Scientist: The target is a zinc-ribbon domain containing protein from Pseudoalteromonas.

Target sequence: MYLNHPRYGNKPITTNTSVTIEAIENAHWRYSRLKYFPNTVILADIKKQNYAIFPRTLYVDIEEHCETCSKAFIFFAQEQQYWFEILGFWVDSHCTRCFECRKHARYILTLRKRYDMLTSLANKTASEKTQRIELANTLYCLGIIKNINKVRD

Starting minibinder: SLRRRDPVPDRVFERVRRQFSRQLDALDDDVEVLLEAERRGPGRYRVTLTAVDDDGPQGTLRFDLRLQ

Predicted starting complex, target first:
Amino acid sequence: MYLNHPRYGNKPITTNTSVTIEAIENAHWRYSRLKYFPNTVILADIKKQNYAIFPRTLYVDIEEHCETCSKAFIFFAQEQQYWFEILGFWVDSHCTRCFECRKHARYILTLRKRYDMLTSLANKTASEKTQRIELANTLYCLGIIKNINKVRD
Amino acid sequence: SLRRRDPVPDRVFERVRRQFSRQLDALDDDVEVLLEAERRGPGRYRVTLTAVDDDGPQGTLRFDLRLQ
Repeated sequence: MYLNHPRYGNKPITTNTSVTIEAIENAHWRYSRLKYFPNTVILADIKKQNYAIFPRTLYVDIEEHCETCSKAFIFFAQEQQYWFEILGFWVDSHCTRCFECRKHARYILTLRKRYDMLTSLANKTASEKTQRIELANTLYCLGIIKNINKVRD
Repeated sequence: SLRRRDPVPDRVFERVRRQFSRQLDALDDDVEVLLEAERRGPGRYRVTLTAVDDDGPQGTLRFDLRLQ
């Protein structure tokens, strides 16, 4: 059973593109080390990719386990296409967390960015001082900040 | 843009920024990159780069870095 992705679902997405196992494993150095679904291939547009030496010439649905929750999920070929051809992520990068754990990590990042911004203000309003303290308490409760006494400085 | 987490040394940050400058420039404007580094010995680091998009994508790259 695979965790659900709200856009791509929870099952491998078969495609009409037929290639050999050898072709898949020659398309990117990671593929021979991963569990993938051979009938899910999407051919890549390498002109759109961000790579140093070798492009990723096709995408394939990959089974993974989330580094945070340990549950099984699928890194979909369609998601890889978006990451590597639209967002420009370096093609050697990989998906290490399921959708829900990535969502939580992004929420934490947003809180940290807001906290850092407020901390950097030289002249804080009373509201900004209160918001900074509230953010610090939230980050402390989440285990992101270990020393609450530094906040008061 | 490349964002570092403490305690990443300036030398590691600048080396990564230079080494990946083309790849960082090719990222979509809304993508941020988080840099983390774990010291493994004199001048040796295990680096983690995580590209993050506001809409959920997070791509992770890990590698060993040696400074002179």

All structures and binding effects here are computed predictions, not measurements.

The first swap is T50E, in strand 3, where the binder's Thr50 has no steady contact. Would you expect it to loosen the binder's hold?

Colleague: No, the predicted hold tightens. Glu50 forms a salt bridge with target Arg97, which likely outweighs a hydrogen bond lost at binder Gln58. T50E joins the running best.

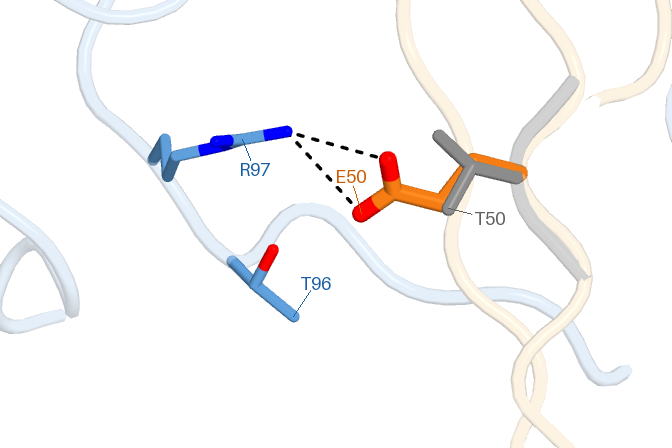
T50E with target Thr96 and Arg97; close-ups show the old side chain gray, the new orange and target residues blue. Here and below, any dashes link polar atoms that lie close in one sampled model; some don't hold up in repeat predictions, and the text doesn't count them.

Scientist: Loop residue Asp53 rests against target Leu87. Tell me whether D53N leaves binding better or worse than the running best.

Colleague: Neither; predicted binding is about equal. Asn53 keeps that contact, so the charge seems dispensable. Asp53 stays.

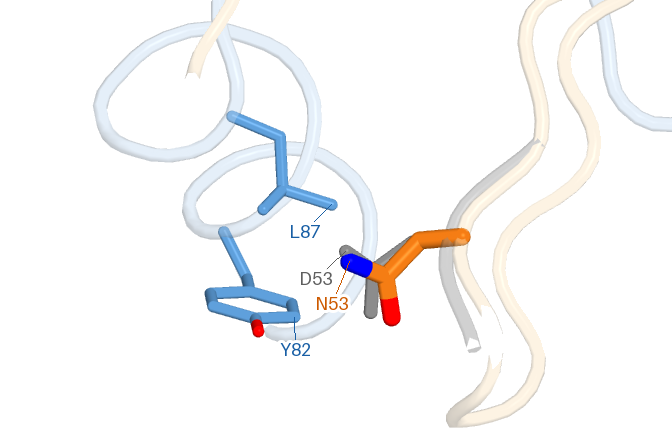
D53N with target Tyr82 and Leu87.

Scientist: Arg62, in strand 4, makes a salt bridge with target Glu67. In which direction does R62S push binding?

Colleague: Sharply downward, in the prediction. Ser62 finds no steady partner, probably because it is too short and uncharged to pair with Glu67. Arg62 stays.

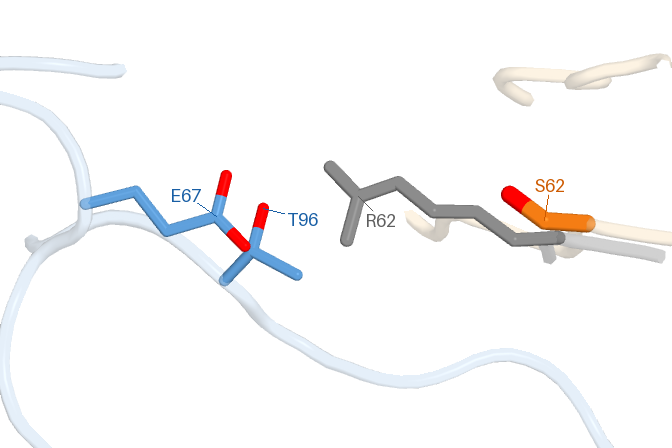
R62S with target Glu67 and Thr96.

Scientist: Loop residue Leu27 lies against target Phe89 and Trp90. Does L27S strengthen binding?

Colleague: No, modelled binding gets far weaker. Ser27 hydrogen-bonds to the backbone of target Gly88 but leaves both rings, apparently a poor trade for hydrophobic contact. Leu27 stays.

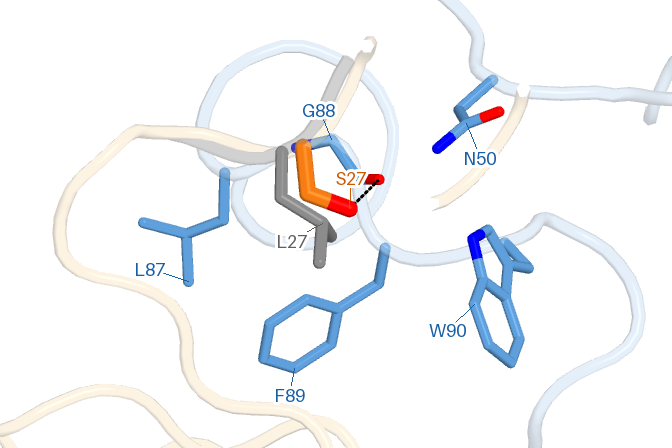
L27S with target Asn50, Leu87, Gly88, Phe89 and Trp90.

Scientist: Would you expect L27H, replacing that same leucine, to loosen the hold?

Colleague: No, the predicted hold is about unchanged. His27 sits against target Gly88 and Phe89, perhaps covering enough to stand in for leucine. It isn't carried forward.

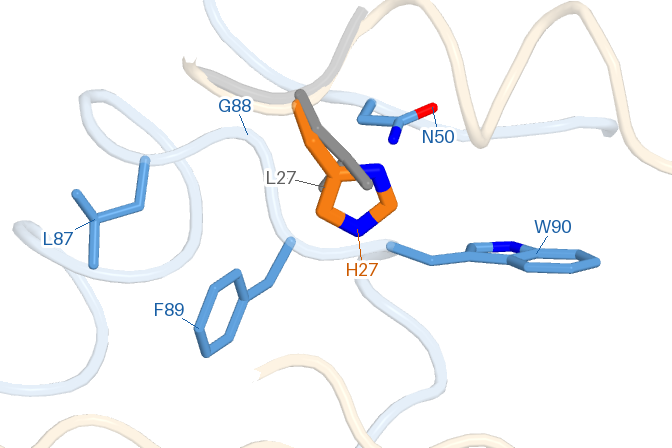
L27H with target Asn50, Leu87, Gly88, Phe89 and Trp90.

Scientist: And does L27F leave binding better or worse than the running best?

Colleague: Far worse, as modelled. Phe27 touches target Gly88, Phe89 and Trp90, while binder Gly56 loses its backbone hydrogen bond to target Arg102. The local contacts don't explain the drop, though the larger ring may shift the binder. Leu27 stays.

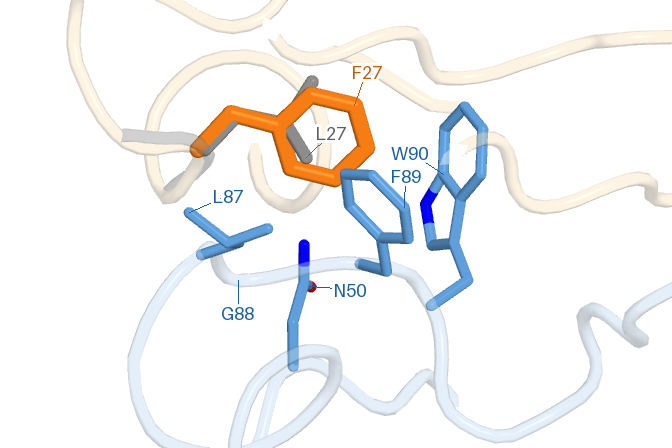
L27F with target Asn50, Leu87, Gly88, Phe89 and Trp90.

Scientist: In which direction does L27D push binding?

Colleague: Steeply downward, by prediction, and the binder's placement is too uncertain to read contacts. A charge is plausibly costly to bury against aromatic rings. Leu27 remains.

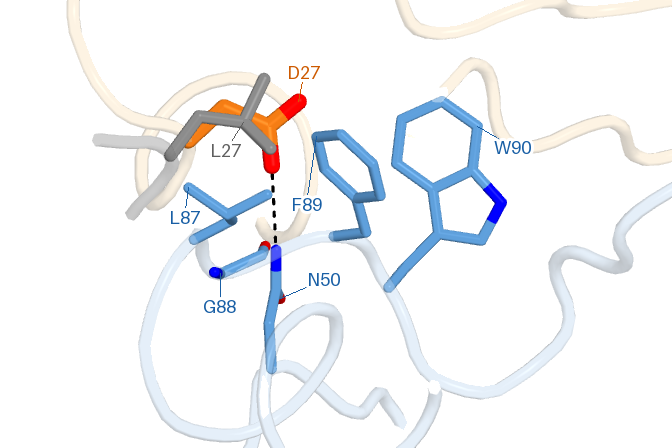
L27D with target Asn50, Leu87, Gly88, Phe89 and Trp90.

Scientist: Ala51, in strand 3, touches target Phe89. Does A51Q strengthen binding?

Colleague: Yes, it strengthens predicted binding. Gln51 lies along target Phe89 and Trp90 and hydrogen-bonds to Ser93 and the Trp90 backbone. Its length and polar tip seem to serve both needs. A51Q joins the running best.

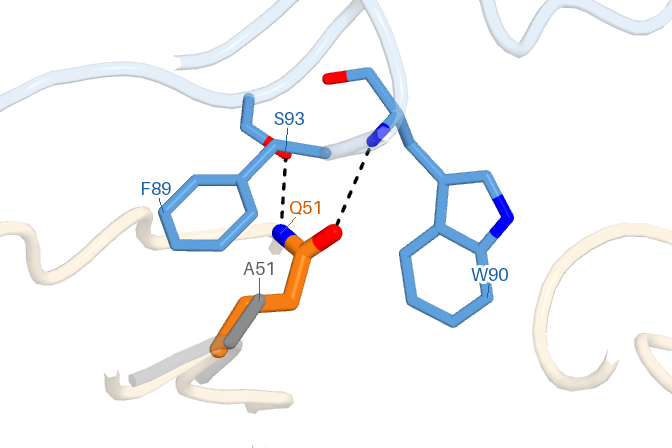
A51Q with target Phe89, Trp90 and Ser93.

Scientist: Ala26, in the helix, meets target Asn50. Would you expect A26G to loosen the hold?

Colleague: No, the computed hold is much the same. Gly26 only grazes target Asn50, Leu87 and Gly88, so the methyl group probably contributes little. Ala26 stays.

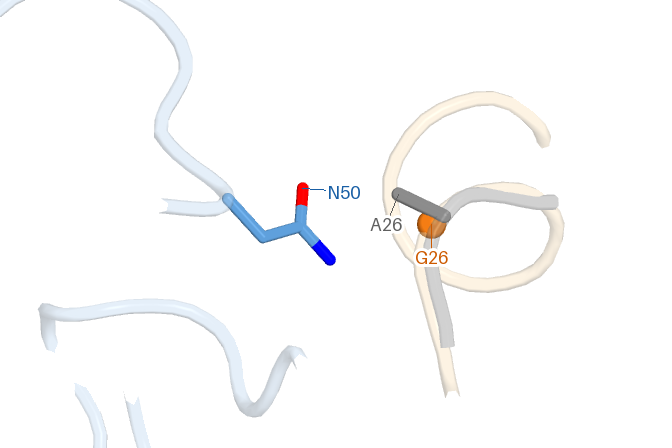
A26G with target Asn50.

Scientist: Gln23, also helical, touches target Asn50 and Trp90, and its backbone hydrogen-bonds to that asparagine. Is binding better or worse with Q23K?

Colleague: Neither; it is predicted to be about equal. Lys23 keeps the Trp90 contact and makes backbone hydrogen bonds to both residues, which may offset reduced packing against Asn50. Gln23 stays.

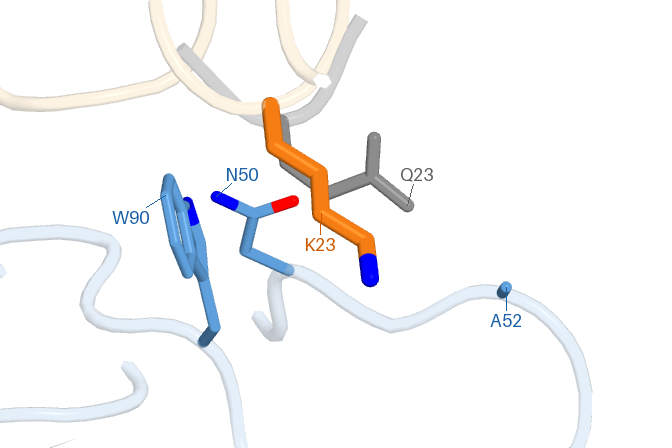
Q23K with target Asn50, Ala52 and Trp90.

Scientist: Loop residue Pro57 nestles among target Tyr82, Trp83, Leu87 and Phe89. In which direction does P57E push binding?

Colleague: Nowhere; modelled binding stays put. Glu57 keeps those contacts, adding a hydrogen bond to target Trp83 and a salt bridge with Arg7. Repulsion from target Glu79 may cancel the gains. Pro57 stays.

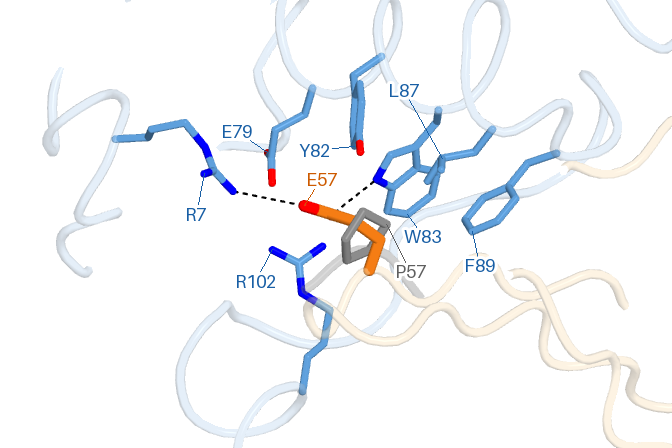
P57E with target Arg7, Glu79, Tyr82, Trp83, Leu87, Phe89 and Arg102.

Scientist: Does P57W, in the same pocket, strengthen binding?

Colleague: No, predicted binding weakens. Trp57 additionally reaches target His5 and Glu79, but binder Gly56 loses its hydrogen bond to target Arg102. Despite new polar contacts nearby, the bulk may displace the loop. The swap is dropped.

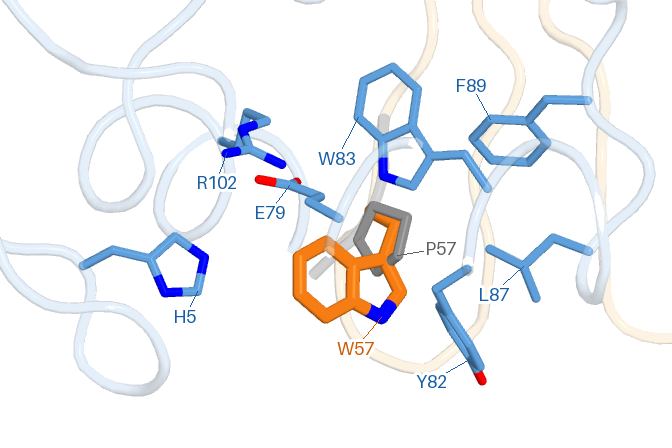
P57W with target His5, Glu79, Tyr82, Trp83, Leu87, Phe89 and Arg102.

Scientist: The next step is L49G/Q51E, in strand 3. Leu49 touches target Trp90, and Gln51 engages target Phe89, Trp90 and Ser93. Would you expect a looser hold?

Colleague: No, the predicted hold is about unchanged. Gly49 has no steady contact, and Glu51 stops packing against Trp90 but keeps Phe89 and glutamine's hydrogen bonds. Those bonds may be what matters, though the swaps can't be judged separately. Neither is kept.

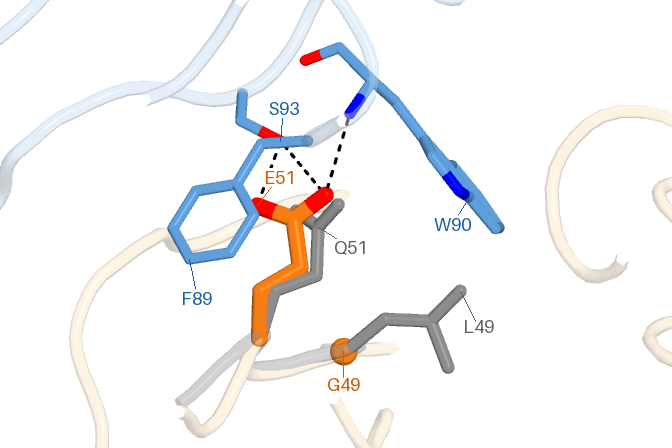
L49G/Q51E with target Phe89, Trp90 and Ser93.

Scientist: Tell me whether Q51R, replacing that same glutamine, leaves binding better or worse.

Colleague: Far worse, in the model. Arg51 touches target Leu87 and Phe89 and bonds to the Leu87 backbone, abandoning Trp90 and Ser93. Binder Asp28 loses its own backbone bond to Leu87, and Leu27 leaves Phe89. The long side chain seems to pry that loop away. Gln51 stays.

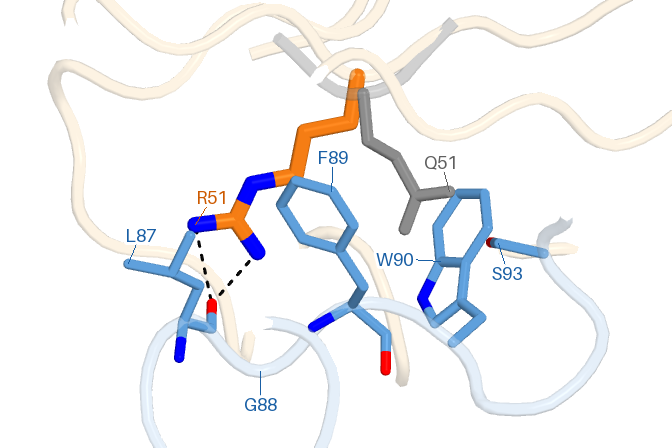
Q51R with target Leu87, Gly88, Phe89, Trp90 and Ser93.

Scientist: Loop residue Arg5 has no steady contact in the running best, and Pro57 occupies its aromatic pocket. In which direction does R5L/P57N push binding?

Colleague: Upward, by prediction. Leu5 just brushes target Arg112. Asn57 keeps the pocket contacts and hydrogen-bonds to target Trp83, while binder Asp54 gains a salt bridge with target Arg106. Making that hydrogen bond without glutamate's charge may help, as may removing a positive charge near Arg112, but neither swap can take sole credit. Both join the running best.

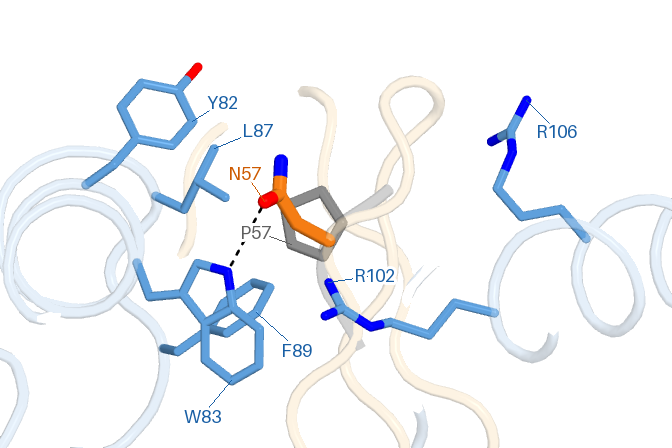
P57N with target Tyr82, Trp83, Leu87, Phe89, Arg102 and Arg106.

Scientist: Phe20, in the helix, leans on target Trp90. Does F20Q strengthen binding?

Colleague: No, computed binding stays about the same. Gln20 still touches Trp90 and adds a hydrogen bond to it, so a ring seems optional here. Phe20 stays.

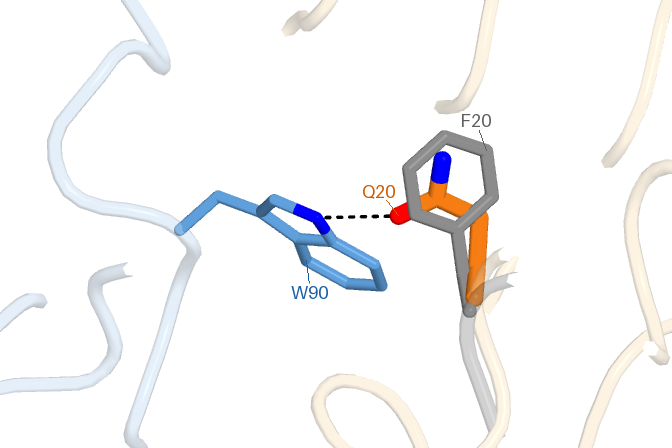
F20Q with target Trp90.

Scientist: Loop residue Asp55 only skims target Phe99. Would you expect D55A to loosen the hold?

Colleague: No, the modelled hold hardly changes. Ala55 skims target Phe99 and Arg106, suggesting a peripheral position. Asp55 stays.

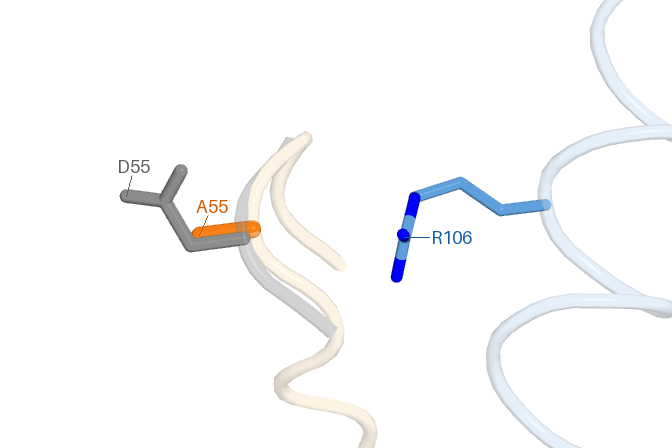
D55A with target Arg106.

Scientist: Gln58, in strand 4, lies against target Arg102. Does Q58E leave binding better or worse than the running best?

Colleague: Neither; predicted binding is about equal. Glu58 keeps that contact and forms a salt bridge with target Arg97, but binder Glu50 loses its own. Arg97 appears simply to change partners. Gln58 stays.

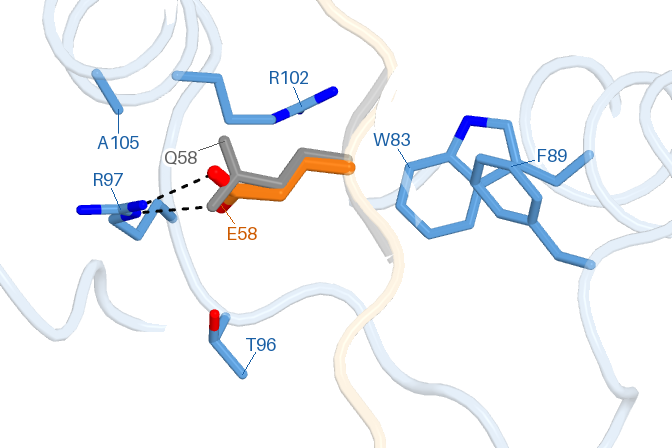
Q58E with target Trp83, Phe89, Thr96, Arg97, Arg102 and Ala105.

Scientist: Which design is best overall?

Colleague: The one carrying R5L/T50E/A51Q/P57N. It is predicted to bind far better than the start, with a confidently modelled interface.

Final sequence: SLRRLDPVPDRVFERVRRQFSRQLDALDDDVEVLLEAERRGPGRYRVTLEQVDDDGNQGTLRFDLRLQ

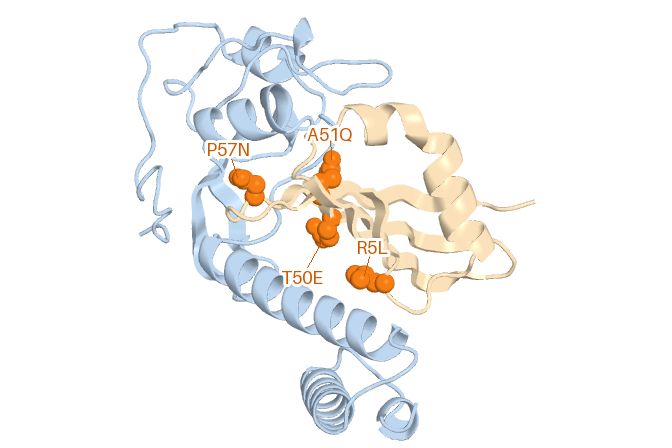
The final complex, with the target pale blue, the binder pale orange and side chains that differ from the start as orange spheres.

Scientist: What does this target want from a binder?

Colleague: The predictions favor careful fit around target Leu87, Phe89 and Trp90. Binder position 27 prefers a midsized side chain, leucine or histidine, covering Phe89. Position 51 suits glutamine, which hydrogen-bonds to Ser93 and the Trp90 backbone. At 57, proline and glutamate both fit beside target Trp83, and asparagine does well in combination with Leu5.

They also favor complementary charges: binder Arg62 for target Glu67, and an acid at 50 for target Arg97, with no gain from another at 58. Binder positions 20, 23, 26, 53 and 55 tolerate the swaps tried. The predictions argue against serine, aspartate or phenylalanine at 27, arginine at 51, tryptophan at 57, and giving up the salt bridge at 62.